Nanobody edits against a bacterial pentapeptide repeat-containing protein

The target is a pentapeptide repeat-containing protein from Bacteria, possibly a single domain of it, and the binder is a nanobody.

Target sequence: MSKFKEGPLVLMLRDGEVEQFNASTRKTETLDLSNANLRGADLRHVDLHKADLRGAYCHSADLRGVDLSQANLEGASFHRARVSGAYFPANVPGEEIKMSLELGTRIRCRPA

Starting nanobody sequence: QVQLQESGGGLVQAGGSLRLSCAASGRLSSILFIGWFRKAPGKEREFVAAILLSTGKIYYADSVKGRFAFSRDNAKNTVYLQMNSLKPEDTAVYYCVAISVGRISPSSVYDAAYWGQGTQVTVSS

Structures and outcomes alike were computed, not measured: each effect was called from a structure prediction model's own score for the interface, with no laboratory test behind it. Residues are numbered sequentially along each chain, not by an antibody scheme.

The first mutant carried S54K, in the nanobody's CDR2 loop. In the parent, which was the starting design, S54 made only light contact with the target's Q20. The modelled interaction stayed about as strong as before, so the parent was kept. K54 still only grazed Q20, while its neighbor L52 no longer rested on the target's M12. The longer, charged side chain probably gained little because it found no acidic partner there.

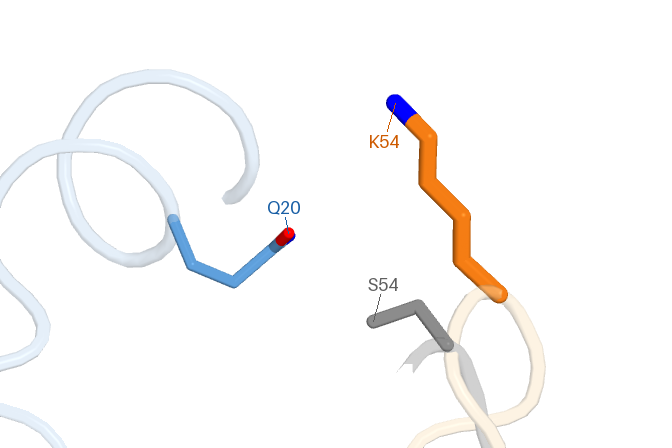
Close-up of S54K beside the target's Q20, with the old side chain in gray, the new one in orange and target residues in blue. These views use one predicted model apiece and draw its polar contacts as dashes; the text counts only contacts that most of the models share.

Next came L32T, in CDR1. The parent's L32 lay against S24 of the target. The modelled interface neither improved nor deteriorated to any useful degree, and the parent remained the starting design. T32 made no lasting contact with the target, although V101, in the binder's CDR3, now reached the target's L9. One plausible reading is that leucine had little to lose here, since its partner was a small polar serine and not a greasy surface.

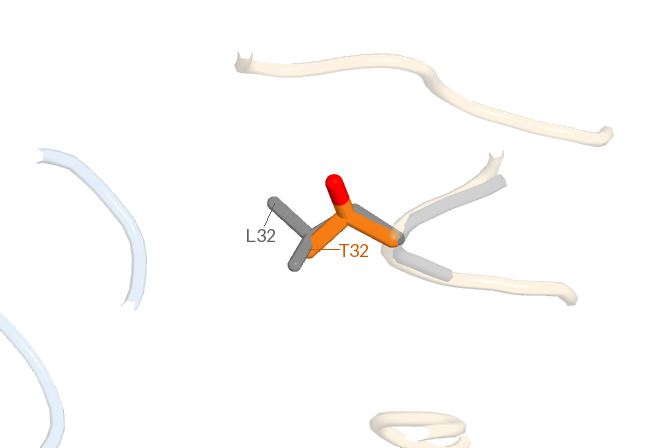
Close-up of L32T, with the old binder laid onto the new pose and no target residue near enough to be drawn.

The following mutant combined three CDR3 edits: V101G, P106S and A113N. In the parent, V101 and A113 had no lasting contact with the target, and P106 only skimmed D32. The modelled interface improved, and this triple mutant became the new parent. G101 now came lightly up to the target's S24, S106 stayed at the edge of D32, and N113 still touched nothing on the target. These small changes do not explain the gain, and because the three edits arrived together, none can be given the credit.

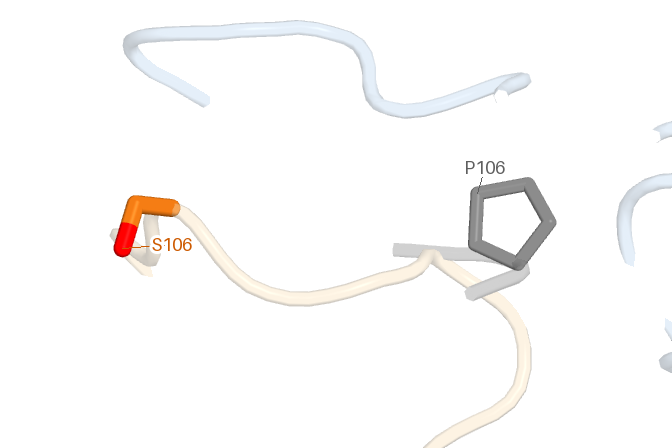
Close-up of P106S, with the old binder laid onto the new pose and no target residue near enough to be drawn.

Another three edits were then made together on that parent: L32E in CDR1, L52S in CDR2 and I99F in CDR3. L32 lay against the target's S24, L52 covered M12 and Q20, and I99 sat on P8. The mutant is expected to be a much weaker binder, and the parent was retained. E32 only brushed S24, S52 lost its hold on the target, and F99 kept the contact with P8. Elsewhere, the binder's Y59 came away from P8. Losing the nonpolar contact between L52 and M12 may have contributed, but the combination does not show which edit did the damage.

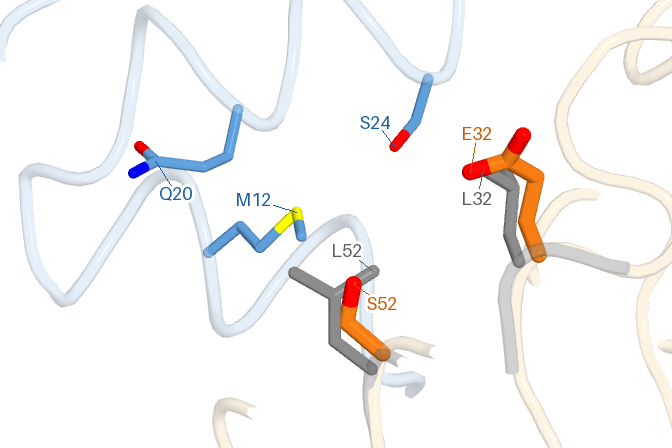
Close-up of L32E and L52S near the target's M12, Q20 and S24.

A50I changed a small CDR2 residue that rested on the target's P8. The modelled interaction became much weaker, so the parent stayed in place. I50 still met P8, but the surroundings changed: the binder's Y59 moved from P8 to D15, and K57 gave up its salt bridge with E17. A likely reason is size, with the bulkier isoleucine crowding a spot that suited alanine.

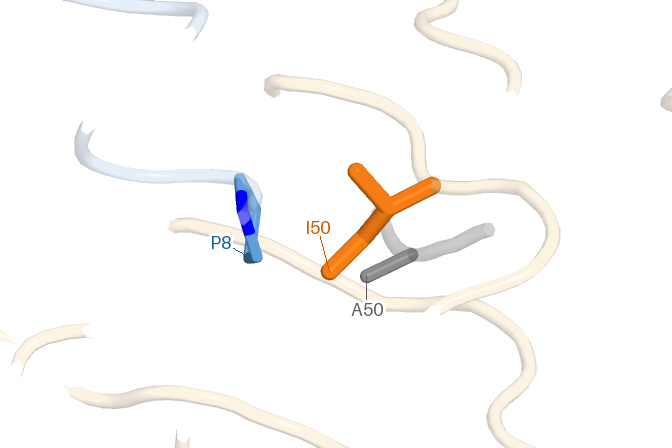
Close-up of A50I at the target's P8.

R103Q, in CDR3, replaced an arginine that made slight contact with the target's T28. The result was close to a tie with the parent, which was kept. Q103 had no lasting contact of its own. Around it, L32 shifted from S24 to M12 and Q20, and the framework residue F37 gained contact with P8, while K57 lost its salt bridge with E17 and Y59 left P8. The arginine was probably dispensable in this pose because its positive charge had no acidic partner.

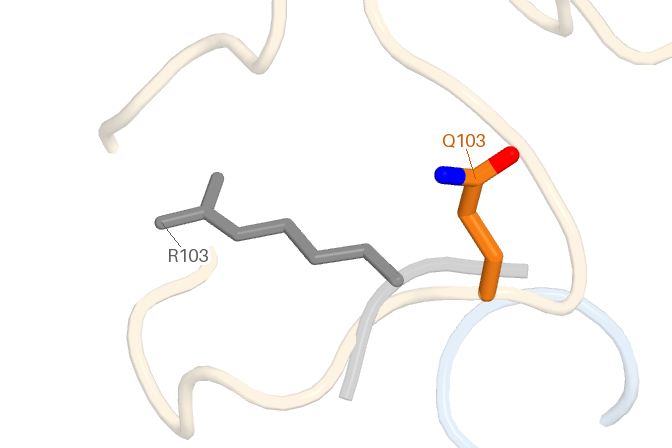
Close-up of R103Q, with the old binder laid onto the new pose and no target residue near enough to be drawn.

The next edit was Y110E, in CDR3. The parent's Y110 lay across the target's K5, E6 and V10, and its side chain hydrogen-bonded to the backbone of S34 and A36. With glutamate there, the modelled interface deteriorated, and the parent was not replaced. E110 kept none of those contacts. The loss of a broad aromatic surface is the simplest explanation, and a negative charge would also be a poor match for nearby E6.

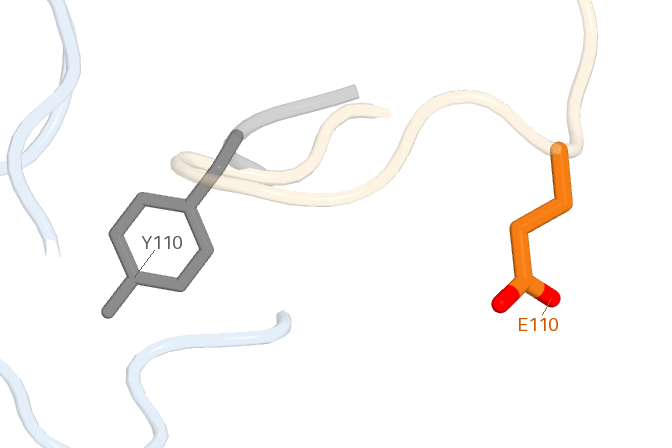
Close-up of Y110E, with the old binder laid onto the new pose and no target residue near enough to be drawn.

L52Y, in CDR2, was then tried together with two CDR3 edits, I104S and S105I. The parent's L52 covered M12 and Q20, I104 lightly met K27 and E29, and S105 skimmed T28. No clear change in modelled strength followed, and the parent stood. Y52 held on to M12 and Q20 and added a hydrogen bond to S24. S104 now grazed T28, I105 lightly touched L9 and T28, and Y59 lost P8. The new hydrogen bond may have been offset by changes elsewhere, but the three edits cannot be separated here.

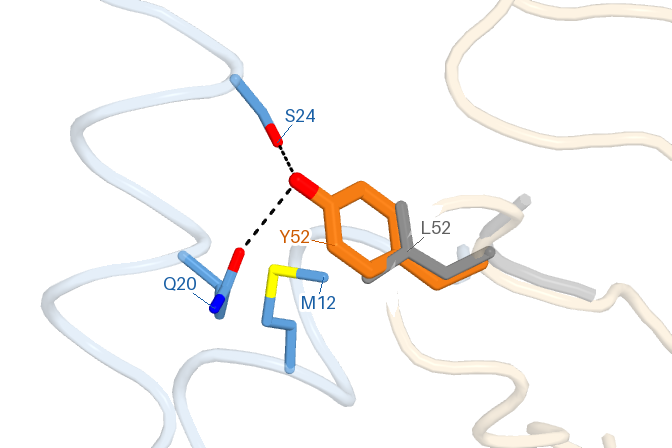
Close-up of L52Y with the target's M12, Q20 and S24.

Y59L came next, in CDR2. In the parent, Y59 lay against the target's P8, L11 and M12 and hydrogen-bonded to E17. The mutant is expected to be a much weaker binder, and the parent was kept. L59 still covered P8 and L11 but lost M12 and the hydrogen bond, while K57 came to rest against D15. Leucine is nonpolar and has no group that could replace tyrosine's hydrogen bond, which probably matters beside an acidic residue.

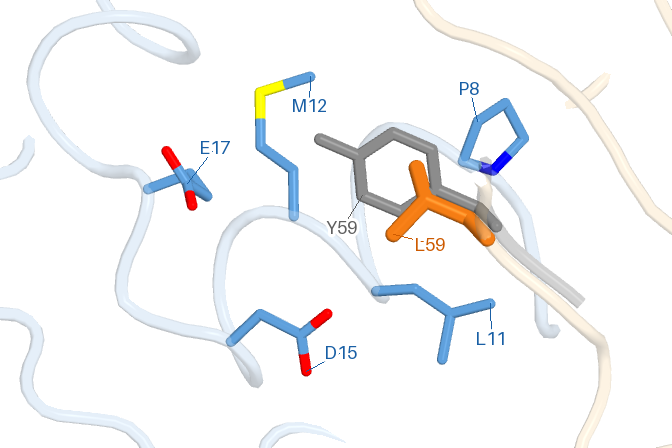
Close-up of Y59L with the target's P8, L11, M12, D15 and E17.

At the same position, Y59R put a positive charge where the parent's tyrosine had joined nonpolar contacts with P8, L11 and M12 to a hydrogen bond with E17. The modelled interaction was far weaker, leaving the parent unchanged. R59 formed a salt bridge with D15 and kept contact with L11, but not with P8 or M12. F37 gained P8 and I104 gained S24, while L32 lost S24, F33 lost L9 and K57 lost its salt bridge with E17. The new charge pair apparently did not make up for the missing aromatic side chain.

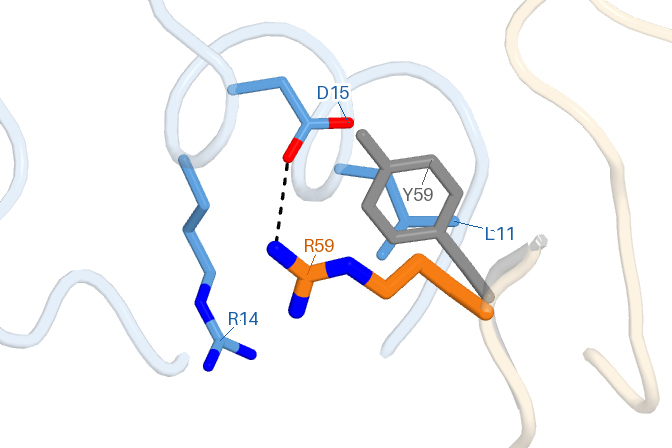
Close-up of Y59R with the target's L11, R14 and D15, the old binder laid onto the new pose.

Y59Q tested a polar, uncharged side chain against the same parent tyrosine and the same contacts. Here too the modelled interface deteriorated badly, and the parent held its place. Q59 touched L11 and hydrogen-bonded to D15, and K57 also settled against D15. Glutamine could supply a hydrogen bond but not tyrosine's aromatic surface, which fits the loss of P8 and M12.

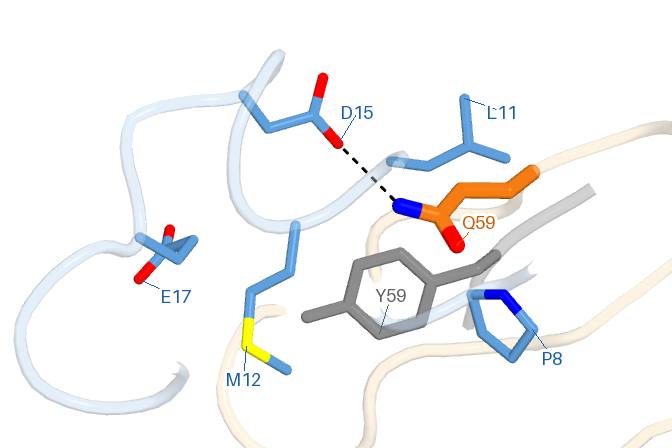
Close-up of Y59Q with the target's P8, L11, M12, D15 and E17.

Three edits followed in one mutant: T55G in CDR2, with S107N and Y110E in CDR3. T55 made slight contact with the target's Q20 and S107 with D32, while Y110 had its contacts with K5, E6 and V10 and its hydrogen bonds to the backbone of S34 and A36. The mutant is expected to be a weaker binder than the parent, which was retained. G55 and E110 had no lasting target contact, whereas N107 now lay against K5. The missing tyrosine contacts may account for much of the loss, as Y110E alone had also weakened the modelled interaction, but the share of each edit is unknown.

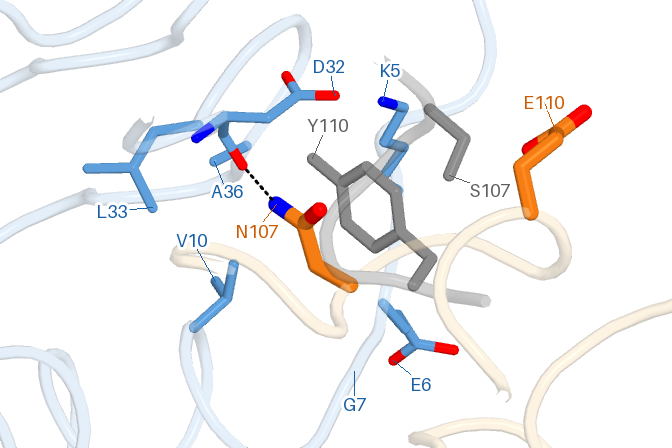
Close-up of S107N and Y110E with the target's K5, E6, G7, V10, D32, L33 and A36, the old binder laid onto the new pose.

A50M returned to the CDR2 alanine resting on P8. The modelled interaction weakened, and the parent was kept. M50 still touched P8, and no other contact change was seen. As with isoleucine, a larger side chain probably fitted less well than alanine, even though the contact itself survived.

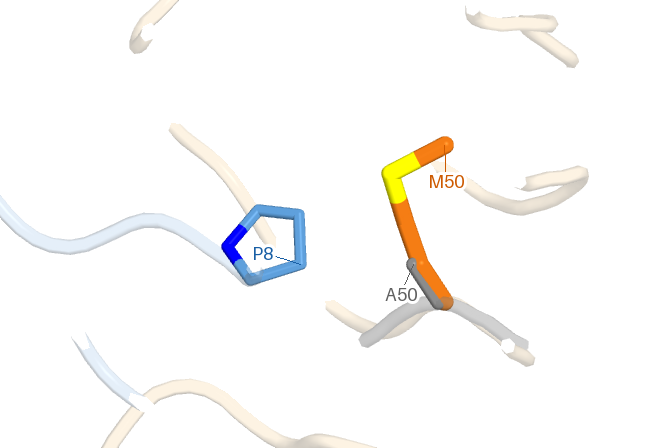
Close-up of A50M at the target's P8.

I104S was next tried by itself. The parent's I104, in CDR3, made light contact with the target's K27 and E29. This time the modelled interface improved, and the mutant became the new parent. S104 only skimmed K27. Larger shifts came elsewhere: L32 moved from S24 to Q20, and Y59 exchanged P8 for D15, which it both lay against and hydrogen-bonded. K57 lost its salt bridge with E17. Serine may simply suit this polar, charged edge better than a greasy isoleucine.

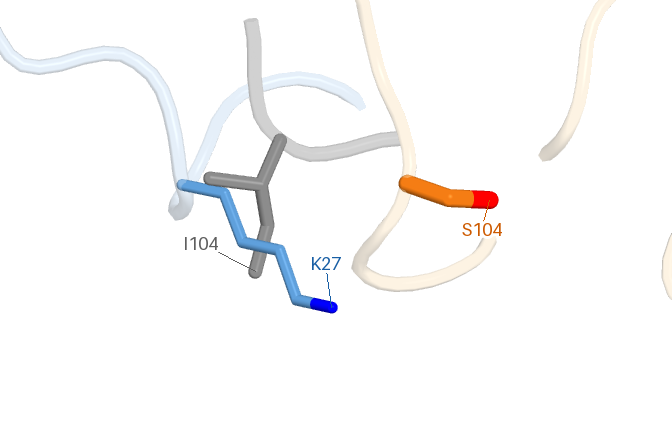
Close-up of I104S near the target's K27, with the old binder laid onto the new pose.

Y110E was then repeated on this new parent, where Y110 again covered K5, E6 and V10 and hydrogen-bonded through its side chain to the backbone of S34 and A36. The modelled interaction became weaker, and the edit was not carried forward. E110 had no lasting contact, and the binder shifted on the target. L52 gained Q20 and K57 regained contact and a salt bridge with E17, but L32 lost Q20 and Y59 lost D15. The result is again consistent with a need for tyrosine's aromatic surface.

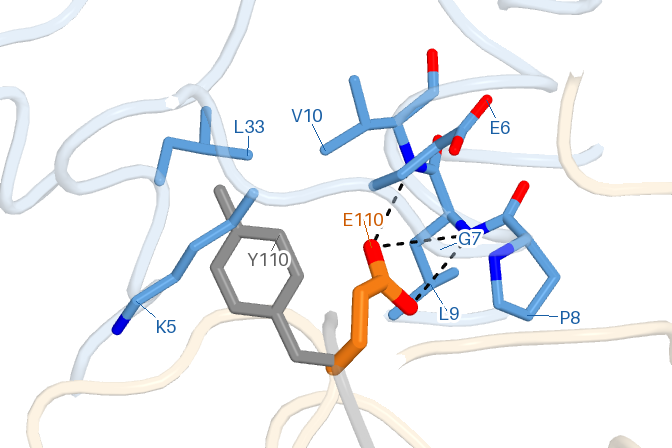
Close-up of Y110E with the target's K5, E6, G7, P8, L9, V10 and L33.

G102Q, in CDR3, replaced a glycine that lightly touched A23 and S24. The mutant is expected to be a stronger binder, and it became the parent. Q102 still made only light contact, now reaching R26 as well. On either side of it, G101 and R103 each formed a backbone-to-backbone hydrogen bond with S24, and R103 also lay against that serine. The gain may owe more to these neighboring contacts than to the glutamine side chain itself.

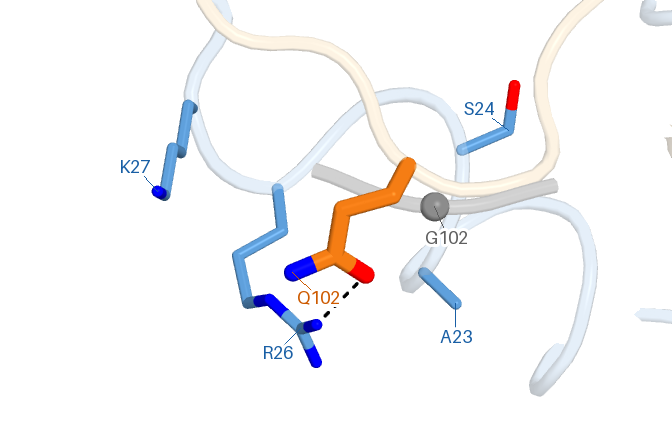
Close-up of G102Q with the target's A23, S24, R26 and K27.

The last edit was L52H, in CDR2, where the parent's L52 rested on M12. The modelled strength was about the same, so the parent was kept. H52 stayed on M12 and added a hydrogen bond to S24, but the binder sat differently on the target. That change of placement makes it hard to say what the extra hydrogen bond was worth.

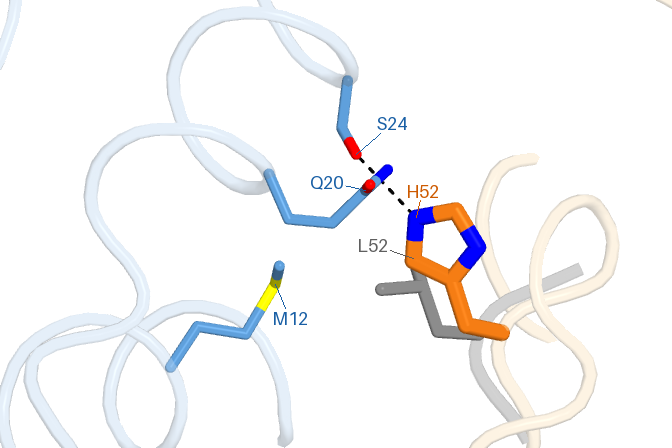
Close-up of L52H with the target's M12, Q20 and S24, the old binder laid onto the new pose.

The overall best design was therefore the G102Q mutant, which carried V101G, G102Q, I104S, P106S and A113N relative to the start. Its modelled interface was far better than the starting one, and the model was confident in the predicted placement.

Final nanobody sequence: QVQLQESGGGLVQAGGSLRLSCAASGRLSSILFIGWFRKAPGKEREFVAAILLSTGKIYYADSVKGRFAFSRDNAKNTVYLQMNSLKPEDTAVYYCVAISGQRSSSSSVYDANYWGQGTQVTVSS

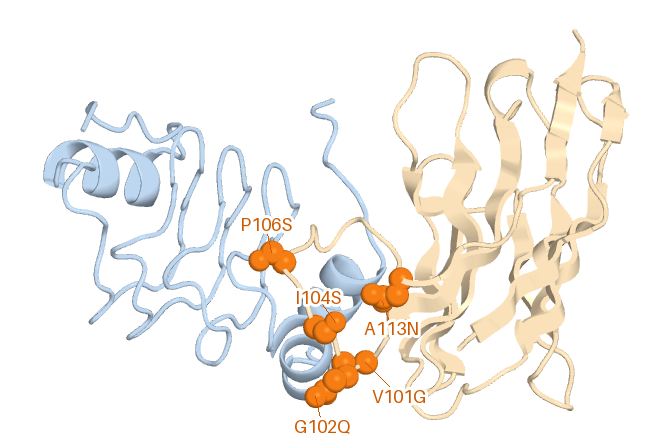
The whole final complex, with the target in pale blue, the binder in pale orange and the side chains that differ from the start shown as orange spheres.

The predictions favor a binder that covers the target's nonpolar patch at P8, L9, L11 and M12 while meeting the acidic and polar residues around it. Position 59 asks for tyrosine. In the final model Y59 combined contact with L11 and M12 with a hydrogen bond to D15, and leucine, arginine and glutamine were all far worse there. Greasiness, charge or hydrogen bonding alone was not enough.

Position 50, facing P8, favors a small side chain: alanine outdid both isoleucine and methionine. Position 110 favors tyrosine, which reached K5, E6, V10, D32 and L33 and bonded to the backbone of S34 and A36. Glutamate there weakened the modelled interaction on two different parents, and its third appearance, among other edits, was also unfavorable.

Along the CDR3 edge, serine at 104 improved on isoleucine when tested alone, though the same edit brought no gain alongside L52Y and S105I. Glutamine at 102 was favored over glycine, together with backbone hydrogen bonds to S24 from its neighbors. The benefit of V101G, P106S and A113N belongs to the group until they are tested separately.

Other positions looked more tolerant. Histidine at 52 was neutral, as was tyrosine in company with other edits; serine there appeared only in a poor combination, so its own effect is unknown. L32T, S54K and R103Q changed little in the parents where they were tried. In the final model, F33 and F47 covered much of the nonpolar patch, I99 and V109 added to it, K57 formed a salt bridge with D15, and S108 hydrogen-bonded to D32. These contacts look worth keeping, but F33, F47, K57, V109 and S108 were never altered, and I99 only within a group.

The predictions therefore advise against enlarging residue 50, replacing Y59, or putting a negative charge at 110. They also suggest that a new hydrogen bond or salt bridge is a poor trade when it costs well-placed aromatic contact.